The target was a DUF7768 domain-containing protein from Eubacteriales.

Target sequence: MDEHNSEGCPEHIATLSLDCAAQKEIRRRSLVYICSPFAGDTKHNIIRVLGYCRFAVSKGFIPLAPHLHYPQFMDDSDQKERELGLYFALVLLSKCDQLWVFGHRVSDGMAQEISKAKKQGIPIRHFTEKCEEVQVT

Starting minibinder sequence: MKLLYSDNPEINAYFLAMFQILPVNPEDVRKKAKKYGPKKVVKEFVKLLKSRDLLDKFEELEEFLKS

Co-folded model of the target and the binder:
Amino acid sequence: MDEHNSEGCPEHIATLSLDCAAQKEIRRRSLVYICSPFAGDTKHNIIRVLGYCRFAVSKGFIPLAPHLHYPQFMDDSDQKERELGLYFALVLLSKCDQLWVFGHRVSDGMAQEISKAKKQGIPIRHFTEKCEEVQVT
Amino acid sequence: MKLLYSDNPEINAYFLAMFQILPVNPEDVRKKAKKYGPKKVVKEFVKLLKSRDLLDKFEELEEFLKS
Repeated sequence: MDEHNSEGCPEHIATLSLDCAAQKEIRRRSLVYICSPFAGDTKHNIIRVLGYCRFAVSKGFIPLAPHLHYPQFMDDSDQKERELGLYFALVLLSKCDQLWVFGHRVSDGMAQEISKAKKQGIPIRHFTEKCEEVQVT
Repeated sequence: MKLLYSDNPEINAYFLAMFQILPVNPEDVRKKAKKYGPKKVVKEFVKLLKSRDLLDKFEELEEFLKS
């Protein structure tokens, strides 16, 4: 399992990719950025974001939710680190094919993500917290 | 917390994104990065991204290998 040589994929990657040839045949799957509240009630927001990610997978998309992981190396109570985390999230958003907005409330961080997607022509889709697509009025 | 994989926080953000994009085990990645350094793991990410036609979105990882 801890095979490690410089010659290529680690053995755990090869193990996870038992159908590697089938993966080489797979066309690029679309990356979708999961835009939803994170700050505040963080525990509930994490649970909701995980559900949104499962929803995206069920639709054949690759979800990207950077805010799930930033506390591992950033201090959200430090304003400069919080701003850096938002900057990196916006960088990762620019690599996504769609922005998916969940819920009815839009935080300041979500507003910046939505604004970035609009400026870059990234399609925006809106969903309820129950993952039901809605039209923006 | 200052660093997980690199002194460059952007590289850490890319590592975390790879856990969501690629079929890799985060704990195994963490162990290999600690044992052999982050560049060894990034070489593996590049191969997986290429096979999935995603490397063009993450060319910064190749630049990291050159630094």

Every structure and binding outcome described here was predicted computationally, and none was measured.

## Step 1

Predicted affinity following substitution of binder glutamate 10 to leucine and lysine 50 to arginine turned out higher. In helix 1, Glu10 had only grazed target Phe88 and Val91, whereas leucine packed against Phe88, plausibly a better match for this nonpolar surface. Neither residue at position 50 made steady contact. The pose shifted, and the binder's Met1 backbone gained a hydrogen bond to target Glu81. Both substitutions, their contributions unseparated, entered the incumbent (the best design so far).

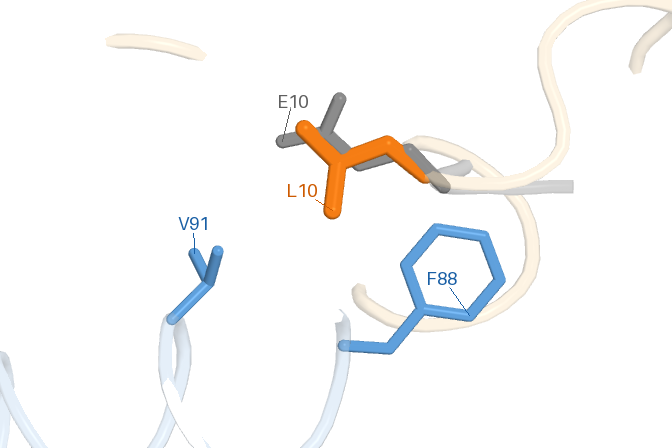
Glutamate 10 to leucine beside target Phe88 and Val91, with the old side chain gray, the new one orange and target residues blue. In every panel, a dashed line is a polar contact in that particular model; the text goes by what most predictions agree on, which may be fewer bonds.

## Step 2

Following substitution of arginine 52 to valine, predicted binding was reduced. This helix 3 arginine had lightly touched target Ile26 and Arg28. Valine packed on Gln23 and Ile26 and formed a backbone-to-backbone hydrogen bond with Arg28, while binder Pro23 and Leu48 reached target Leu18. Binder Leu10, however, left target Phe88, a loss that may have outweighed these gains. Arg52 was retained.

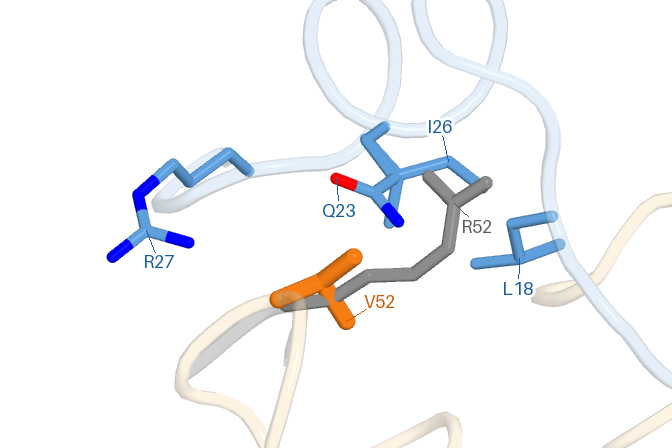
Arginine 52 to valine near target Leu18, Gln23, Ile26 and Arg27, with the old binder laid onto the new pose.

## Step 3

Changing leucine 10 to isoleucine, tyrosine 14 to glycine, leucine 16 to phenylalanine and arginine 52 to threonine strongly disfavored predicted binding. The variant could not be placed reliably and was discarded. Tyr14 had rested on target Leu92 and Lys95, and Leu16 on target His69 and Phe73. Glycine removes the former packing and can destabilize a helix, while phenylalanine may have crowded the latter site, but no single cause was isolated.

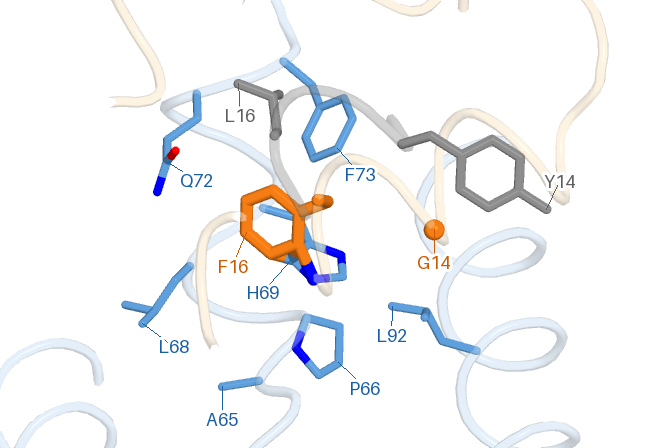
Leucine 16 to phenylalanine and tyrosine 14 to glycine, with target residues including His69, Phe73 and Leu92.

## Step 4

Substitution of leucine 16 to isoleucine was predicted to be roughly affinity-neutral. Both isomers packed on target His69 and Phe73, suggesting tolerance of either shape. The pose shifted, costing binder Gln20 its hydrogen bond to target His69 and binder Asp53 its salt bridge to target Arg28, without evident penalty. The incumbent stood.

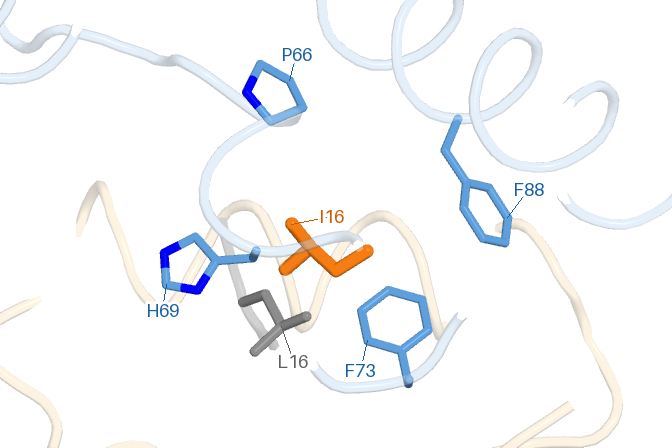
Leucine 16 to isoleucine among target Pro66, His69, Phe73 and Phe88.

## Step 5

Modelled affinity following substitution of lysine 57 to glutamate turned out far lower. From a binder loop, Lys57 had formed a salt bridge with target Asp97 and hydrogen bonds with target Lys95. The variant had no dependable pose, probably because charge reversal replaced attraction to Asp97 with repulsion. Lysine was kept.

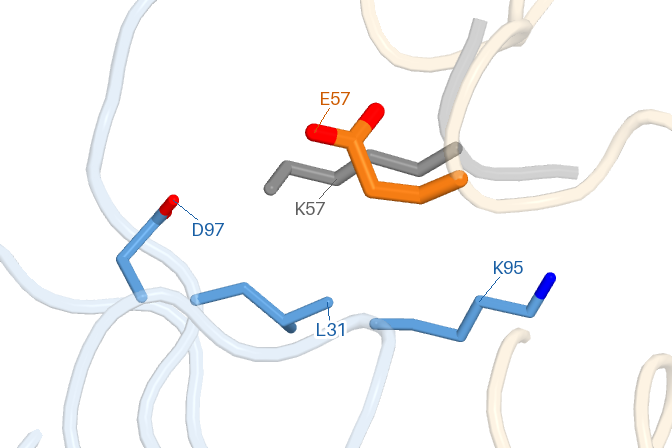
Lysine 57 to glutamate, laid onto the earlier pose near target Leu31, Lys95 and Asp97.

## Step 6

Following substitution of leucine 16 to valine and isoleucine 21 to methionine, computed binding was reduced. Val16 kept target His69 and Phe73 and added Tyr70. Ile21, also in helix 1, had lain against target strand residues Leu31, Ile62 and Leu64; methionine lost Leu64. The bond from binder Met1 to target Glu81 also disappeared. Flexible methionine may have fitted the strands less well, although its effect was not isolated. Neither substitution was kept.

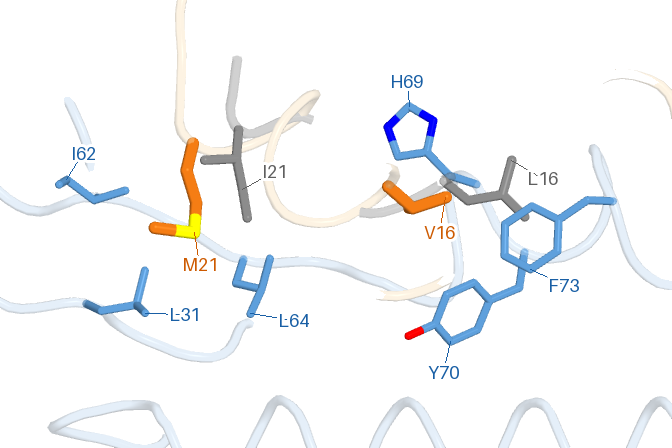
Leucine 16 to valine and isoleucine 21 to methionine with target Leu31, Ile62, Leu64, His69, Tyr70 and Phe73.

## Step 7

Changing isoleucine 21 to leucine, within the binding region, disfavored predicted binding. Leucine retained target Leu64 but lost Leu31 and Ile62. In the shifted pose, binder Leu3 replaced Leu4 against target Phe73, and binder Tyr14 gained target Val91. Since the isomers are similarly hydrophobic, the position of the side-chain branch probably mattered. Ile21 remained.

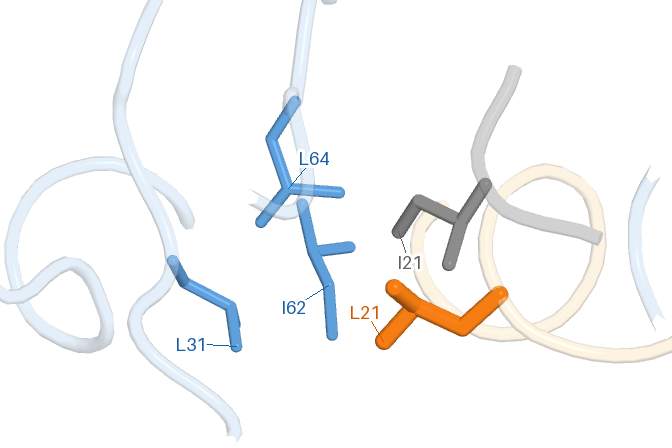
Isoleucine 21 to leucine against target Leu31, Ile62 and Leu64.

## Step 8

The combination of alanine 13 to leucine, isoleucine 21 to leucine, arginine 52 to glutamine and lysine 57 to glutamine was predicted to be strongly affinity-reducing. No credible complex emerged. The variant repeated the unfavorable Leu21, removed the charge that paired with target Asp97, and added bulk where Ala13 had met target Phe88. Any of these could have contributed, and the incumbent was unchanged.

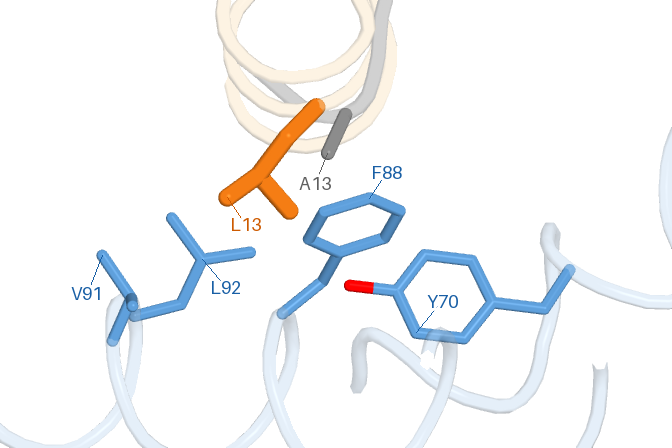
Alanine 13 to leucine, laid onto the earlier pose near target Tyr70, Phe88, Val91 and Leu92.

## Step 9

Predicted affinity following substitution of isoleucine 21 to asparagine turned out much lower. The variant's placement was uncertain, and it was rejected. Target Leu31, Ile62 and Leu64, which isoleucine had covered, offer no side-chain hydrogen-bonding partners, so burying an amide there was probably costly.

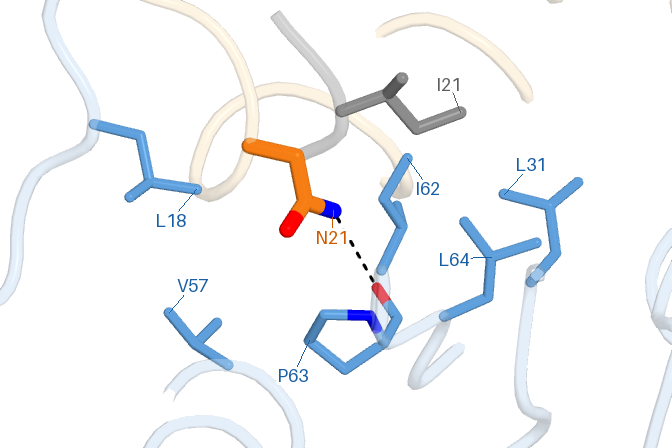
Isoleucine 21 to asparagine, with target residues including Leu31, Ile62 and Leu64.

## Step 10

Following substitution of alanine 13 to aspartate and lysine 57 to glutamine, modelled binding was greatly reduced. No trustworthy pose was obtained. Aspartate would bring a charge beside target Phe88, where alanine had packed, and neutral glutamine could not preserve the salt bridge to target Asp97. Either might explain the result, and neither was adopted.

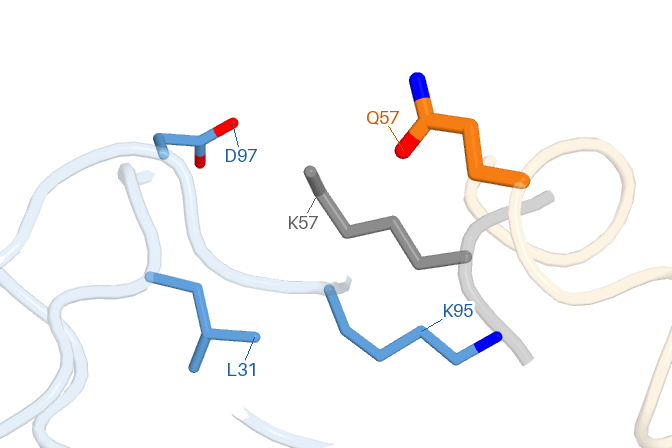
Lysine 57 to glutamine, laid onto the earlier pose near target Leu31, Lys95 and Asp97.

## Step 11

Changing aspartate 53 to glutamine, in a loop of the binding region, favored predicted binding. Aspartate had formed a salt bridge with target Arg28. Glutamine still packed on Arg28, bonded to it through the binder backbone, and hydrogen-bonded to the backbone of target Ile26. The longer, neutral amide apparently suited this target loop better. Binder Arg52 settled onto target Ile26, while binder Met1 and Leu4 lost their contacts with target Glu81 and Phe73, respectively. The variant became the incumbent.

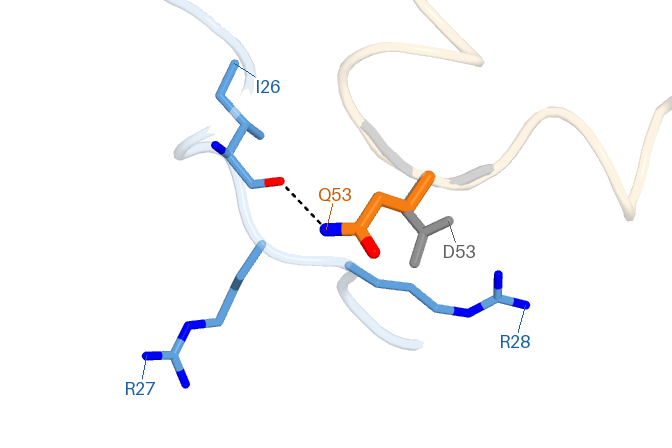
Aspartate 53 to glutamine beside target Ile26, Arg27 and Arg28, with the old binder laid onto the new pose.

## Step 12

Pairing leucine 22 to phenylalanine with arginine 52 to valine was predicted to be affinity-reducing. Loop residue Leu22 had lacked stable contacts, whereas phenylalanine packed on target Leu18 and Ile26. Val52 made the same contacts as in step 2. The pose shifted: binder Gln53 lost its bond to target Ile26, and helix 1 gained packing on target Val91 but lost Leu92. Added hydrophobic contact again seemed not to compensate for disturbance elsewhere, and the incumbent stood.

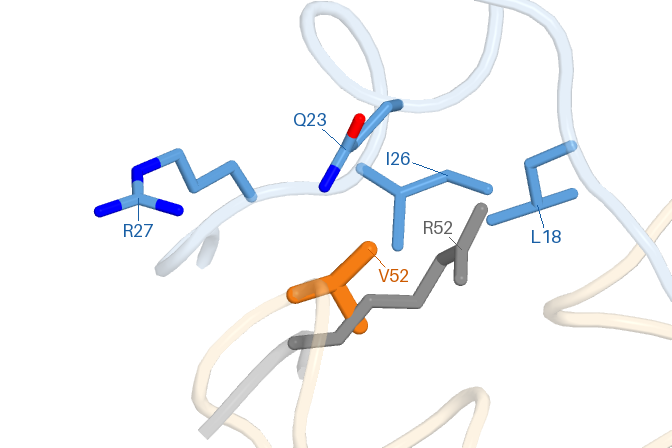
Arginine 52 to valine with target Leu18, Gln23, Ile26 and Arg27.

## Step 13

Computed affinity following substitution of leucine 16 to isoleucine, alanine 17 to glycine, glutamate 44 to valine and phenylalanine 64 to tryptophan turned out higher. In a shifted pose, Ile16 kept target Phe73 and exchanged His69 for Tyr70 and Phe88. Ala17 had packed on target Leu92, which glycine only brushed. Val44, in helix 3, reached target Leu18, where glutamate had made no lasting contact. Position 64 made no steady contact before or after. Because Ile16 alone had been neutral, the gain probably involved the other changes, perhaps through new nonpolar packing or room for helix 1 to resettle. All four were carried forward.

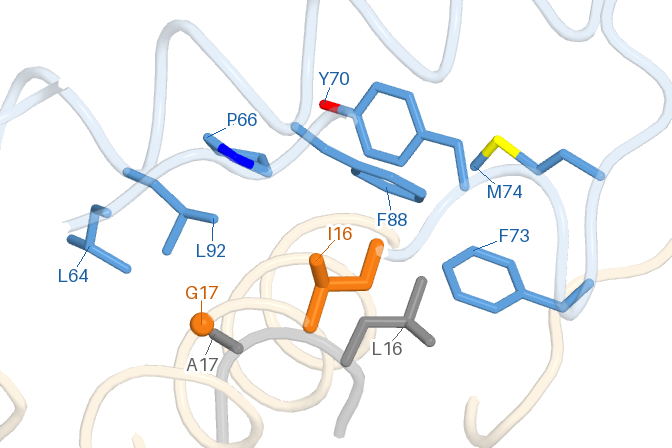
Leucine 16 to isoleucine and alanine 17 to glycine, with target residues including Leu64, Tyr70, Phe73, Phe88 and Leu92.

## Step 14

Following substitution of glutamine 20 to glutamate and phenylalanine 58 to glycine, predicted binding was sharply reduced. The variant had no reliable binding mode and was dropped. Gln20 had hydrogen-bonded to target His69 and the Ala65 backbone, and Phe58 had packed on target Leu31 and Lys95. Glutamate cannot donate hydrogen bonds as an amide does, and glycine removes the ring, so either loss could have been responsible.

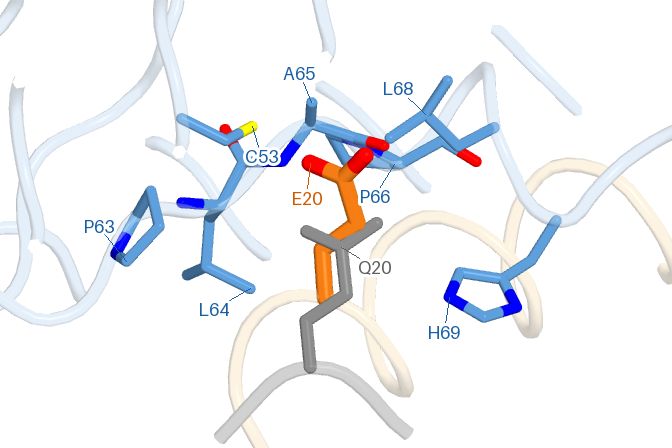
Glutamine 20 to glutamate, laid onto the earlier pose with target residues including Leu64, Ala65 and His69.

## Step 15

Changing alanine 13 to leucine, isoleucine 16 to leucine, phenylalanine 19 to methionine and lysine 47 to isoleucine disfavored modelled binding. Leu13 kept target Phe88 and traded Val91 for Leu92. Leu16 regained target His69 but gave up Tyr70 and Phe88. Met19 lost the contact that phenylalanine had made with His69, and Ile47 only skimmed target Leu18 and Gln23. Looser packing around the target's aromatic residues was a possible cause, but the contacts singled out no substitution. None was retained.

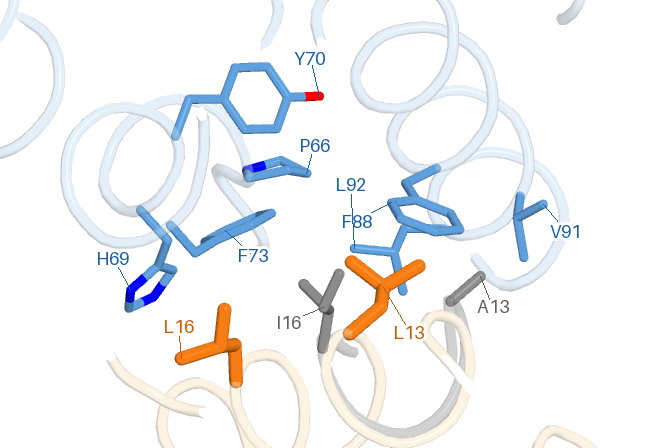
Isoleucine 16 to leucine and alanine 13 to leucine, with target residues including His69, Tyr70, Phe73, Phe88 and Leu92.

## Step 16

Substitution of alanine 13 to asparagine was predicted to be affinity-enhancing. Alanine had simply packed on target Phe88 and Val91. Asparagine packed on Phe88 and Leu92 and hydrogen-bonded to Tyr70 and the Phe88 backbone, apparently satisfying polar groups within this largely hydrophobic patch. The pose shifted, bringing binder Leu10 back onto target Phe88 and giving binder Met1 and Lys2 backbone hydrogen bonds to target Glu81 and Phe73, respectively. This design became the incumbent.

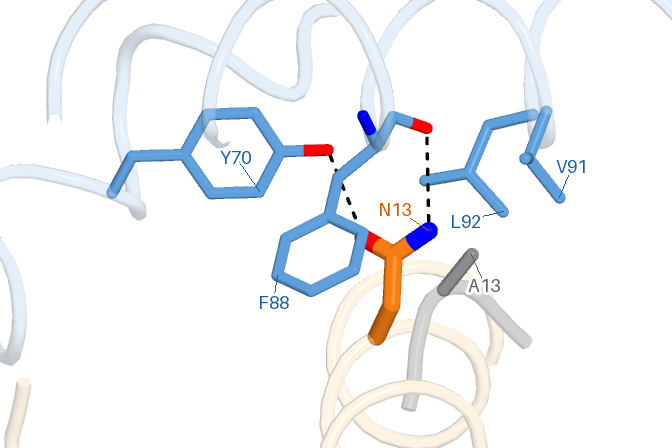
Alanine 13 to asparagine among target Tyr70, Phe88, Val91 and Leu92.

## Step 17

Expected affinity following substitution of proline 9 to phenylalanine, leucine 48 to alanine, arginine 52 to alanine and phenylalanine 58 to glutamate turned out far lower. No convincing pose remained. Pro9 had only grazed target Phe88, but Leu48 had packed on target Ser17 and Cys20, Arg52 on Ile26, and Phe58 on Leu31 and Lys95. Stripping packing from several sites at once probably explained the decline. The incumbent was kept.

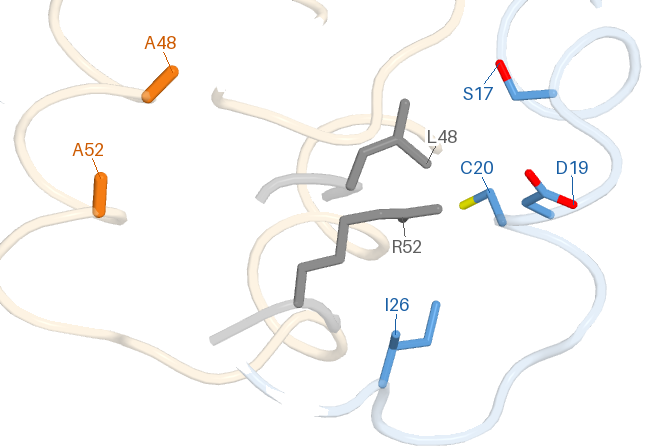
Arginine 52 to alanine and leucine 48 to alanine, laid onto the earlier pose near target Ser17, Asp19, Cys20 and Ile26.

## Step 18

Following substitution of isoleucine 21 to valine, predicted binding was essentially unaltered. Valine touched target Leu31, Ile62 and Leu64 only lightly. Unlike leucine, methionine and asparagine, it shares isoleucine's branch at the beta carbon, suggesting that nonpolar character and shape mattered more than extent of contact. Ile21 was retained.

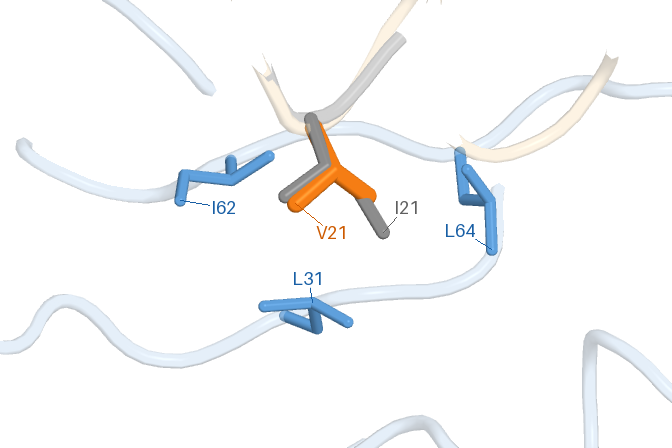
Isoleucine 21 to valine beside target Leu31, Ile62 and Leu64.

## Final design and target preferences

The best design was that of step 16, carrying Leu10, Asn13, Ile16, Gly17, Val44, Arg50, Gln53 and Trp64. Its interface was modelled with confidence, and its predicted binding far exceeded that of the starting design.

Final sequence: MKLLYSDNPLINNYFIGMFQILPVNPEDVRKKAKKYGPKKVVKVFVKLLRSRQLLDKFEELEEWLKS

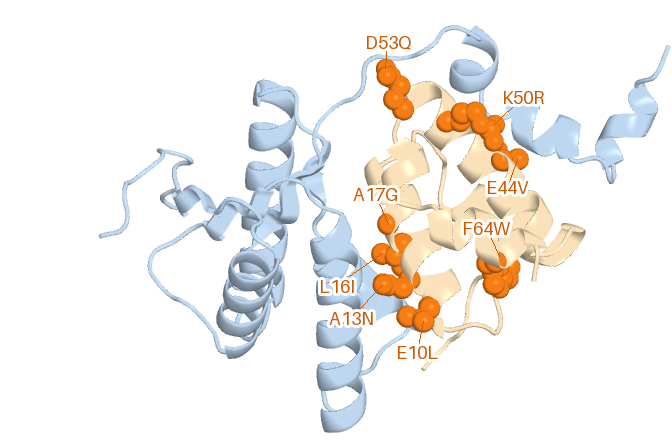
The final complex, with the target pale blue, the binder pale orange and side chains that differ from the start as orange spheres.

The predictions favored a mostly nonpolar helix 1 against the target's aromatic and aliphatic surface: Leu10 on target Phe88, Tyr14 on Val91, Leu92 and Lys95, and isoleucine or leucine at binder position 16 on His69, Tyr70 and Phe73. Position 21 preferred a beta-branched hydrophobic residue against the target strands. Neutral amides supplied hydrogen bonds, with Asn13 reaching target Tyr70 and the Phe88 backbone, Gln20 the Ala65 backbone, and Gln53 the Ile26 backbone.

Beyond helix 1, the favored design had a positive charge at binder position 57 facing target Asp97, with Phe58 packed alongside and binder Asp56 and Glu60 paired with target Arg28 and Lys95. Binder Val44, Leu48 and Arg52 packed on target Ile13, Cys20 and Ile26, respectively, although only position 52 among these was varied alone.

Single substitutions in the binder argued against glutamate at 57, leucine or asparagine at 21, and valine at 52. Removing the rings at 14 or 58 and introducing acids at 13 or 20 were disfavored only in combinations, and so remained less certain liabilities. Additional contacts alone did not ensure better predicted binding.